Side-chain swaps in a minibinder against a Chloroflexota 4Fe-4S binding protein

The starting design is a 63-residue minibinder that rests two helices and their connecting loop against a 4Fe-4S binding protein from Chloroflexota. All structures and changes in binding described here come from prediction, not measurement.

Target, possibly one domain of the protein: MKFLAHKQEICDGCRKCEEVCSQLYFKTTDRNYSAIRINNNFNTYHAKKCTQCGECINMCTANAIYRDRNGVVRIDKKLCVGCMGCVGFCTELVMFYNDDQPTPFKCVACGACVKACPKHALEILVSQA

Starting design: SLKILIEIYFELEEREANIIRAIRYIKRRHGDKYRYVIERLEKLLREVRREMRMVRELIIRAA

Predicted starting complex, target first:
């Protein structure tokens, strides 16, 4: 199972990861379009991003959510009906949506943010599923 | 510790707000078309609120 990991002890909160993510997938620097969100909690920076747990697969009655060969949970935009139920069911609050988009979105462990992080606080890991 | 319990409570409040937003969005955008999704979210909301009450009692006892 491929997933994005964050080392909060190294992160300085610069948010370049958010800019790269939103720019890559939505051509904007608006962080509401980033699948990774950096939260400041008393100068400790936490990255909120999908853990690839797959809980949303079972709740999607359109069968639009699946796990790919690398264990990454993906939304098939051709099958998704835009009901947004998975946004409400996500316990980690990392299934995002915007009103101008027909489907929700989440981190897919692409690694663009890993390359952009100047402190090297991010990495792509693989675990057995 | 009291700090951990308070952090858990705030996380539950975020979940509650997210579920409420999702229900309102589905009703606004789709009406009753996805009523079965709304019902499942309402069940989850009740569970989150139950957990919030439990954590609040623990905070009161720890204070």
């Amino acid at each position: 199972m491929k997933f994005l990991a964050h080392k909060q002890e190294i992160c300085d909160g610069c948010r370049k990861c958010e800019e790269v993510c939103s720019q890559l997938y939505f051509k904007t620097t608006d962080r509401n379009y980033s699948a990774i969100r950096i939260n400041n909690n008393f100068n400790t920076y936490h990255a909120k991003k999908c853990t690839q747990c797959g809980e949303c697969i079972n709740m999607c009655t359109a069968n639009a959510i699946y796990r790919d060969r690398n264990g990454v949970v993906r939304i098939d935009k051709k099958l998704c009906v835009g009901c947004m139920g998975c946004v409400g069911f996500c316990t980690e609050l990392v299934m995002f949506y915007n009103d101008d988009q027909p489907t929700p979105f989440k981190c897919v462990a692409c690694g663009a943010c890993v390359k952009a992080c100047p402190k090297h606080a991010l990495e792509i890991l693989v675990s057995q599923a | 510790s009291l700090k951990i319990l308070i952090e858990i409570y705030f996380e539950l409040e975020e979940r509650e707000a997210n579920i409420i937003r999702a229900i309102r969005y589905i009703k606004r955008r789709h009406g009753d078309k996805y009523r079965y999704v709304i019902e499942r979210l309402e069940k989850l909301l009740r569970e989150v609120r139950r957990e919030m009450r439990m954590v609040r009692e623990l905070i009161i006892r720890a204070a």

The binder's first helix runs from the target's T91 and L93 past V87 and M84 to D99 and G82. The loop covers the target's V81 and C83, and the second helix lies against its M59, T61, G88 and F89. Every swap is made in the binder, on the best design so far.

The first candidate, F10→R, is predicted to bind about as well as the starting design. Neither the phenylalanine nor the arginine makes a steady contact with the target from this spot in the first helix, which probably explains why such different chemistry matters so little.

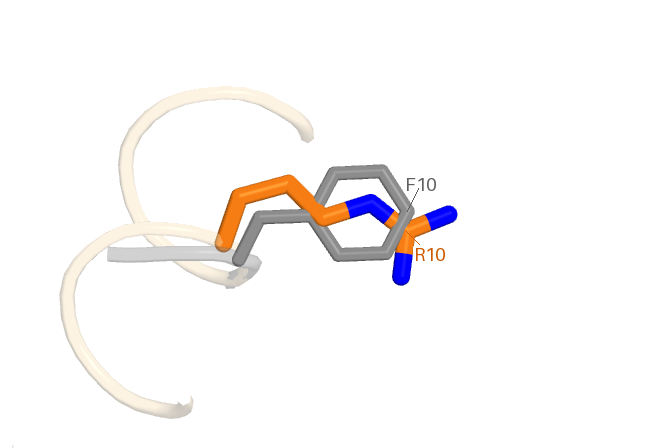
F10→R, with no target residue near enough to draw; close-ups show the old side chain in gray, the new in orange and target residues in blue. These views use one predicted model apiece and draw its polar contacts as dashes; the description keeps to bonds found in a majority of the models.

The L41→Q variant appears in the model to bind far less strongly. The leucine, in the second helix, packs against the target's G88 and F89, whereas with glutamine no reliable bound arrangement emerges. A polar amide is probably a poor match for this nonpolar patch.

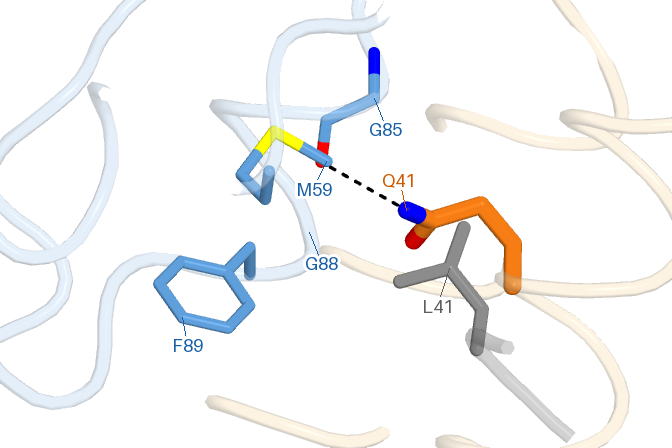
L41→Q with the target's M59, G85, G88 and F89.

The E14→M mutant should bind much as the starting design does. In the first helix, the glutamate only grazes the target's K48 and L93, and methionine grazes just L93, so the charge seems to contribute little. Elsewhere, the binder's I26 settles against the target's C83, and its R40 loses a hydrogen bond to the backbone of the target's M59.

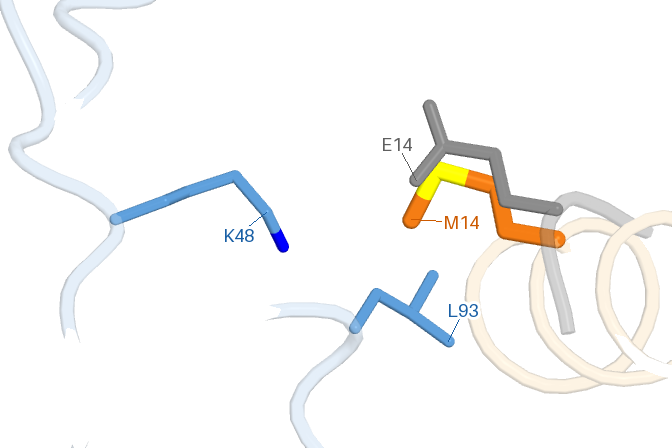
E14→M with the target's K48 and L93.

If Y34→L is introduced, the prediction is a severe loss of binding. The tyrosine sits in the loop and lies against the target's V81 and C83. Leucine is hydrophobic too, yet the complex can no longer be placed with confidence, suggesting that it cannot replace the broad, flat ring.

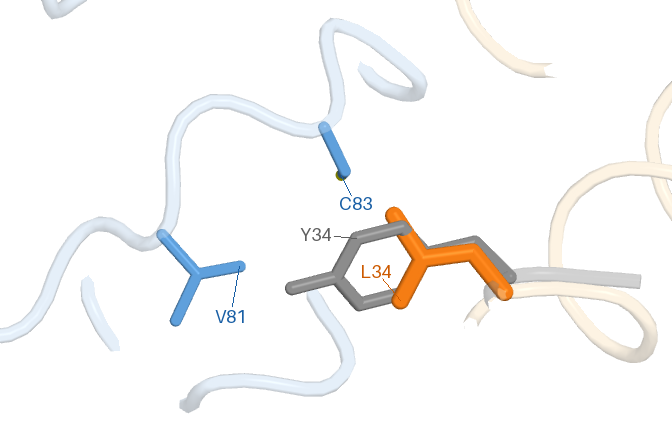
Y34→L with the target's V81 and C83.

H30→R is predicted to leave a much poorer binder. The histidine, late in the first helix, hydrogen-bonds to the backbone of the target's G82. Arginine can also donate hydrogen bonds, but it yields no dependable pose, perhaps because it is too long for so close an approach.

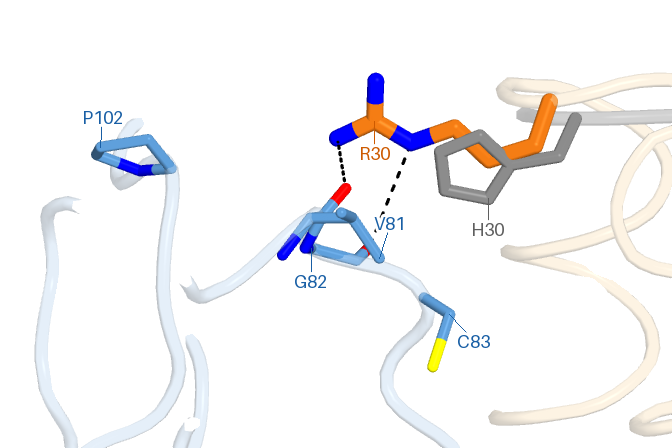
H30→R with the target's V81, G82, C83 and P102.

Next comes I26→E, which badly hurts predicted binding. The isoleucine, in the first helix, only brushes the target's C83, M84 and G85, and with glutamate the docking becomes uncertain. A plausible reason is the cost of burying a negative charge near backbone carbonyls.

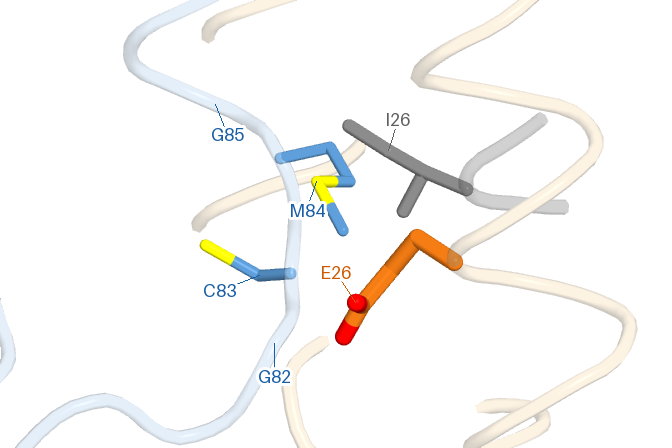
I26→E with the target's G82, C83, M84 and G85.

With L41→V, the modelled binder is much looser. Valine gives up leucine's packing on the target's G88 and F89 and merely skims M59 and G85. The binder's R40 also leaves the target's F89, while its V37 picks up C83. Taken with the glutamine result, this suggests the site needs reach as well as nonpolar character. The starting design remains the best design so far.

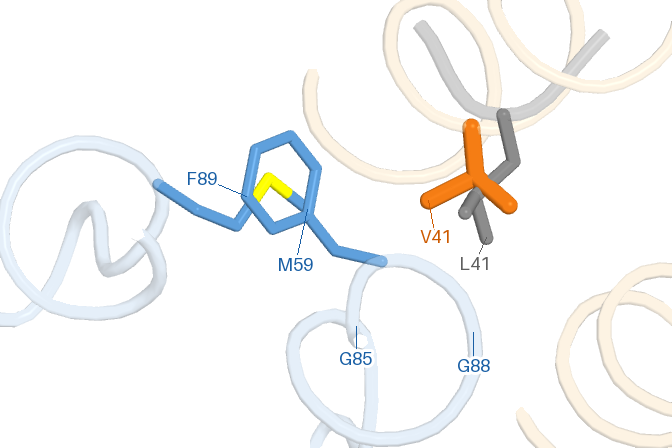
L41→V with the target's M59, G85, G88 and F89.

The I26→N variant is predicted to bind more strongly, and the swap is carried forward. Where isoleucine made glancing contact, asparagine packs against the target's C83 and hydrogen-bonds to its backbone. A short, neutral amide can donate that bond, which glutamate's carboxylate cannot. The binder's I19 also meets the target's G88, and its Y25 and H30 bond to the backbone of the target's Q101 and V81 respectively, although its R15 slips off T91.

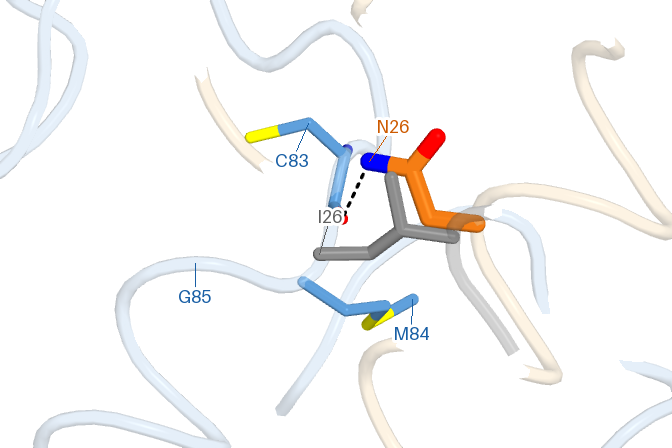
I26→N with the target's C83, M84 and G85.

The Y34→F mutant should bind about as well as the best design so far. Phenylalanine keeps the packing on the target's V81 and C83. Given how leucine fared, the aromatic ring seems to matter and the hydroxyl does not. Tyrosine stays.

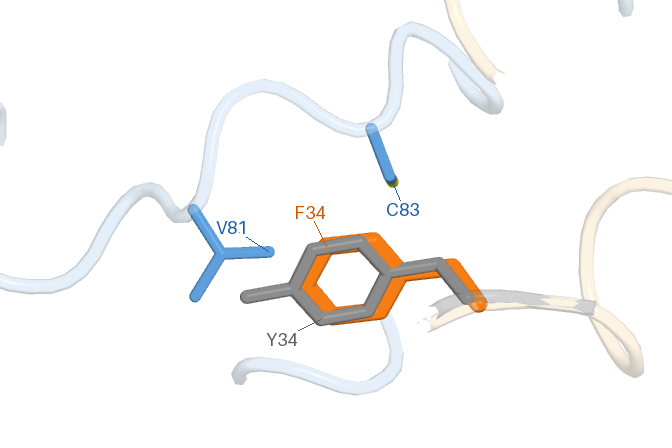
Y34→F with the target's V81 and C83.

Introducing E14→V impairs predicted binding. In the best design so far the glutamate packs on the target's L93, and valine does too, so the contacts do not explain the drop. Since methionine was tolerated earlier, this helical position may prefer a longer side chain without a branch next to the backbone.

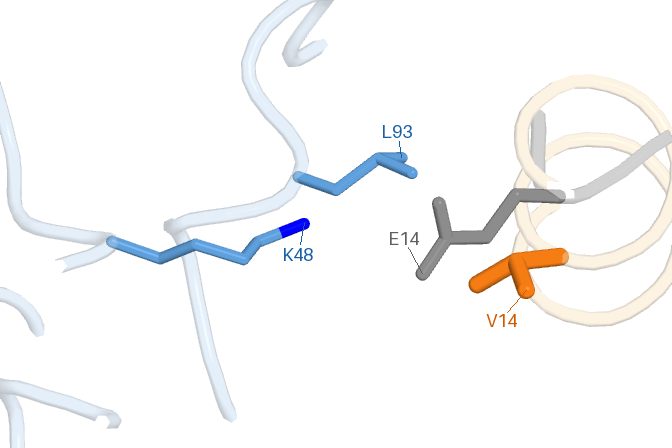
E14→V with the target's K48 and L93.

R15→Q is expected to make a far weaker binder. The arginine, in the first helix, only lightly touches the target's T91 and L93 at this stage, yet glutamine leaves no convincing model of the complex. Arginine's length or charge may count for more than those faint contacts suggest.

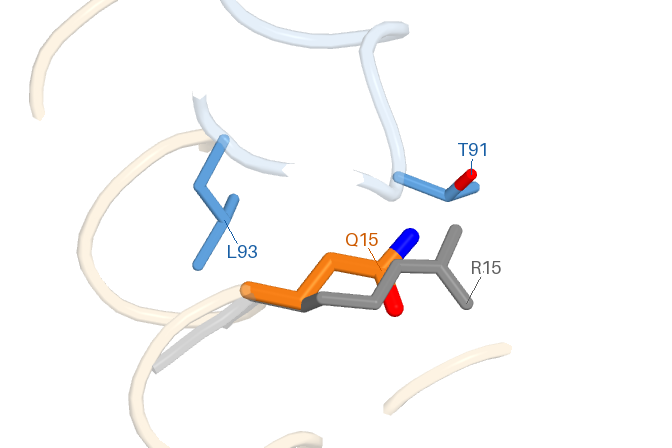
R15→Q with the target's T91 and L93.

Then comes E11→H, which helps predicted binding and is kept. The glutamate, early in the first helix, has no lasting contact with the target. Histidine hydrogen-bonds to the backbone of the target's T91 and packs on L93, and the binder's R15 regains its packing on T91. A ring that offers both a polar nitrogen and a flat face seems to suit this target loop.

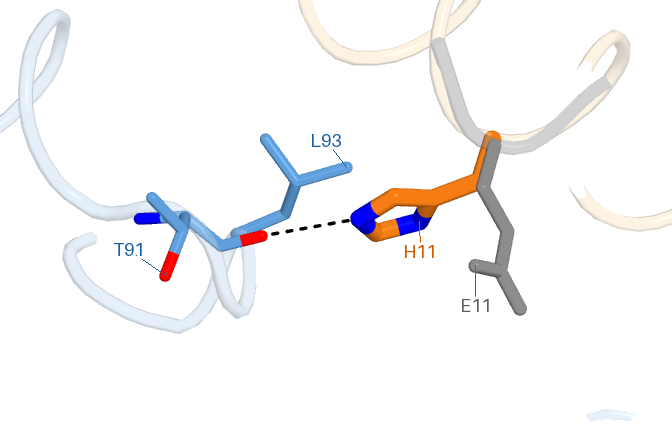
E11→H with the target's T91 and L93.

With R15→K, the modelled binder is looser than the best design so far. Arginine now packs on the target's T91 and L93, while lysine holds only L93. Positive charge alone is apparently not enough, and the results with both lysine and glutamine point to arginine's reach and broad guanidinium group.

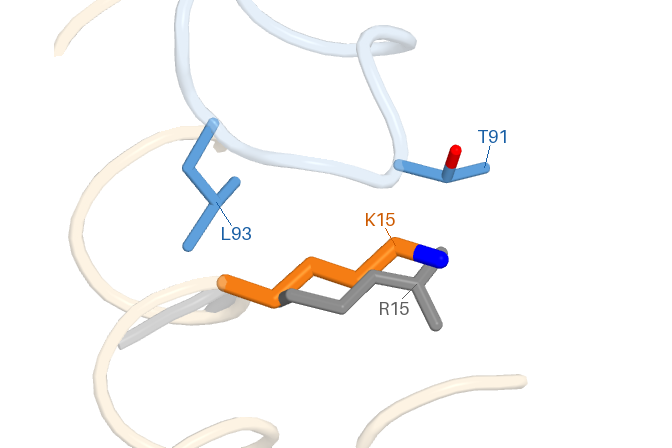
R15→K with the target's T91 and L93.

The A22→V variant appears in the model to bind more strongly and becomes the best design so far. In the middle of the first helix, alanine hardly reaches the target's C83, M84, V87 and G88. Valine packs on M84, V87 and G88, probably filling a hydrophobic gap. The gain comes despite the binder's I19 leaving the target's G88, its N26 no longer packing on C83, and its H30 losing the bond to V81.

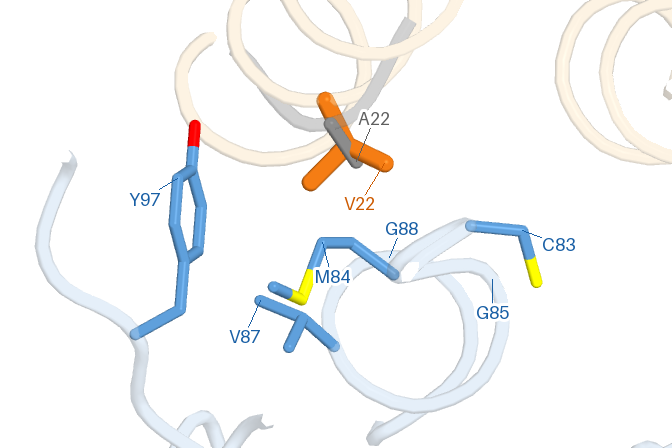
A22→V with the target's C83, M84, G85, V87, G88 and Y97.

The R40→P mutant should bind about as well as the best design so far. Both side chains pack on the target's F89, which suggests that nonpolar contact matters more here than charge. Proline often disrupts helices, but its position early in the second helix may soften that cost. Arginine stays.

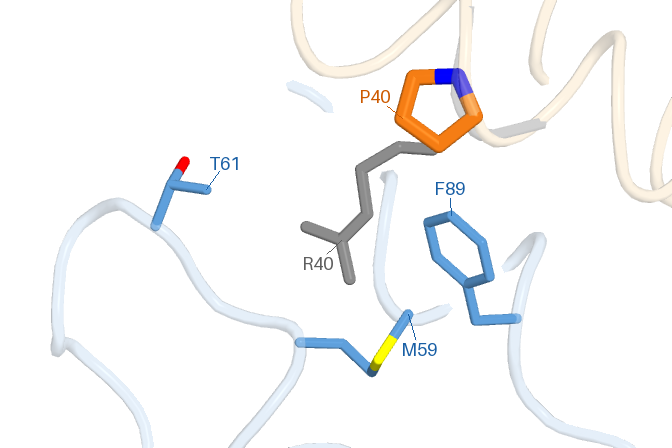
R40→P with the target's M59, T61 and F89.

If Y25→F is introduced, predicted binding is essentially unchanged. Either ring packs from the first helix on the target's M84 and Y97, so the hydroxyl looks dispensable. Phenylalanine also touches the target's D99, and the binder's R29 bonds to that residue's backbone, with no clear benefit. Tyrosine is retained.

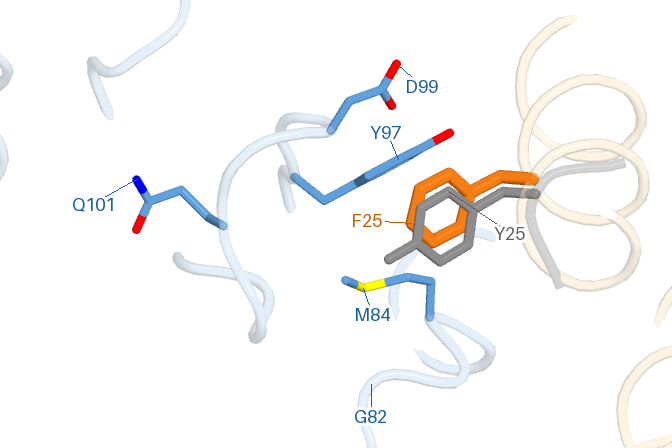
Y25→F with the target's G82, M84, Y97, D99 and Q101.

The best design overall carries I26→N, E11→H and A22→V. It is predicted to bind far better than the starting design, with a confidently modelled interface.

Final design: SLKILIEIYFHLEEREANIIRVIRYNKRRHGDKYRYVIERLEKLLREVRREMRMVRELIIRAA

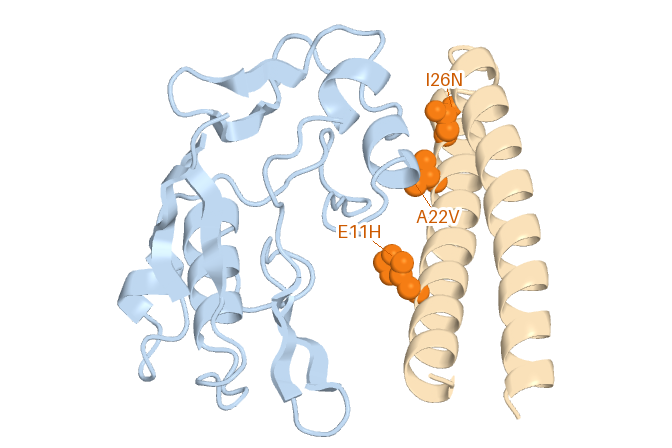
The final complex, with the target in pale blue, the binder in pale orange and the side chains that differ from the start as orange spheres.

Against this target, the predictions favor close nonpolar packing bordered by hydrogen bonds to exposed backbone. For packing, they favor valine at binder position 22 against the target's M84, V87 and G88, leucine at 41 against G88 and F89, and aromatic rings at 34 against V81 and C83 and at 25 against M84 and Y97. For hydrogen bonds, they favor compact polar side chains: histidine at 11, asparagine at 26 and histidine at 30, reaching the target's T91, C83 and G82 respectively. Arginine is preferred at 15, beside the target's T91 and L93.

The binder's N18, R21, R28, Y36 and L44 also support the modelled interface, meeting the target's V87, Y97, D99, T61 and F89 respectively, but were never varied. Binder positions 10 and 40 tolerate the swaps tried. The predictions argue against a polar or shorter side chain at 41, losing the ring at 34, a negative charge at 26, arginine at 30, glutamine or lysine at 15, and valine at 14.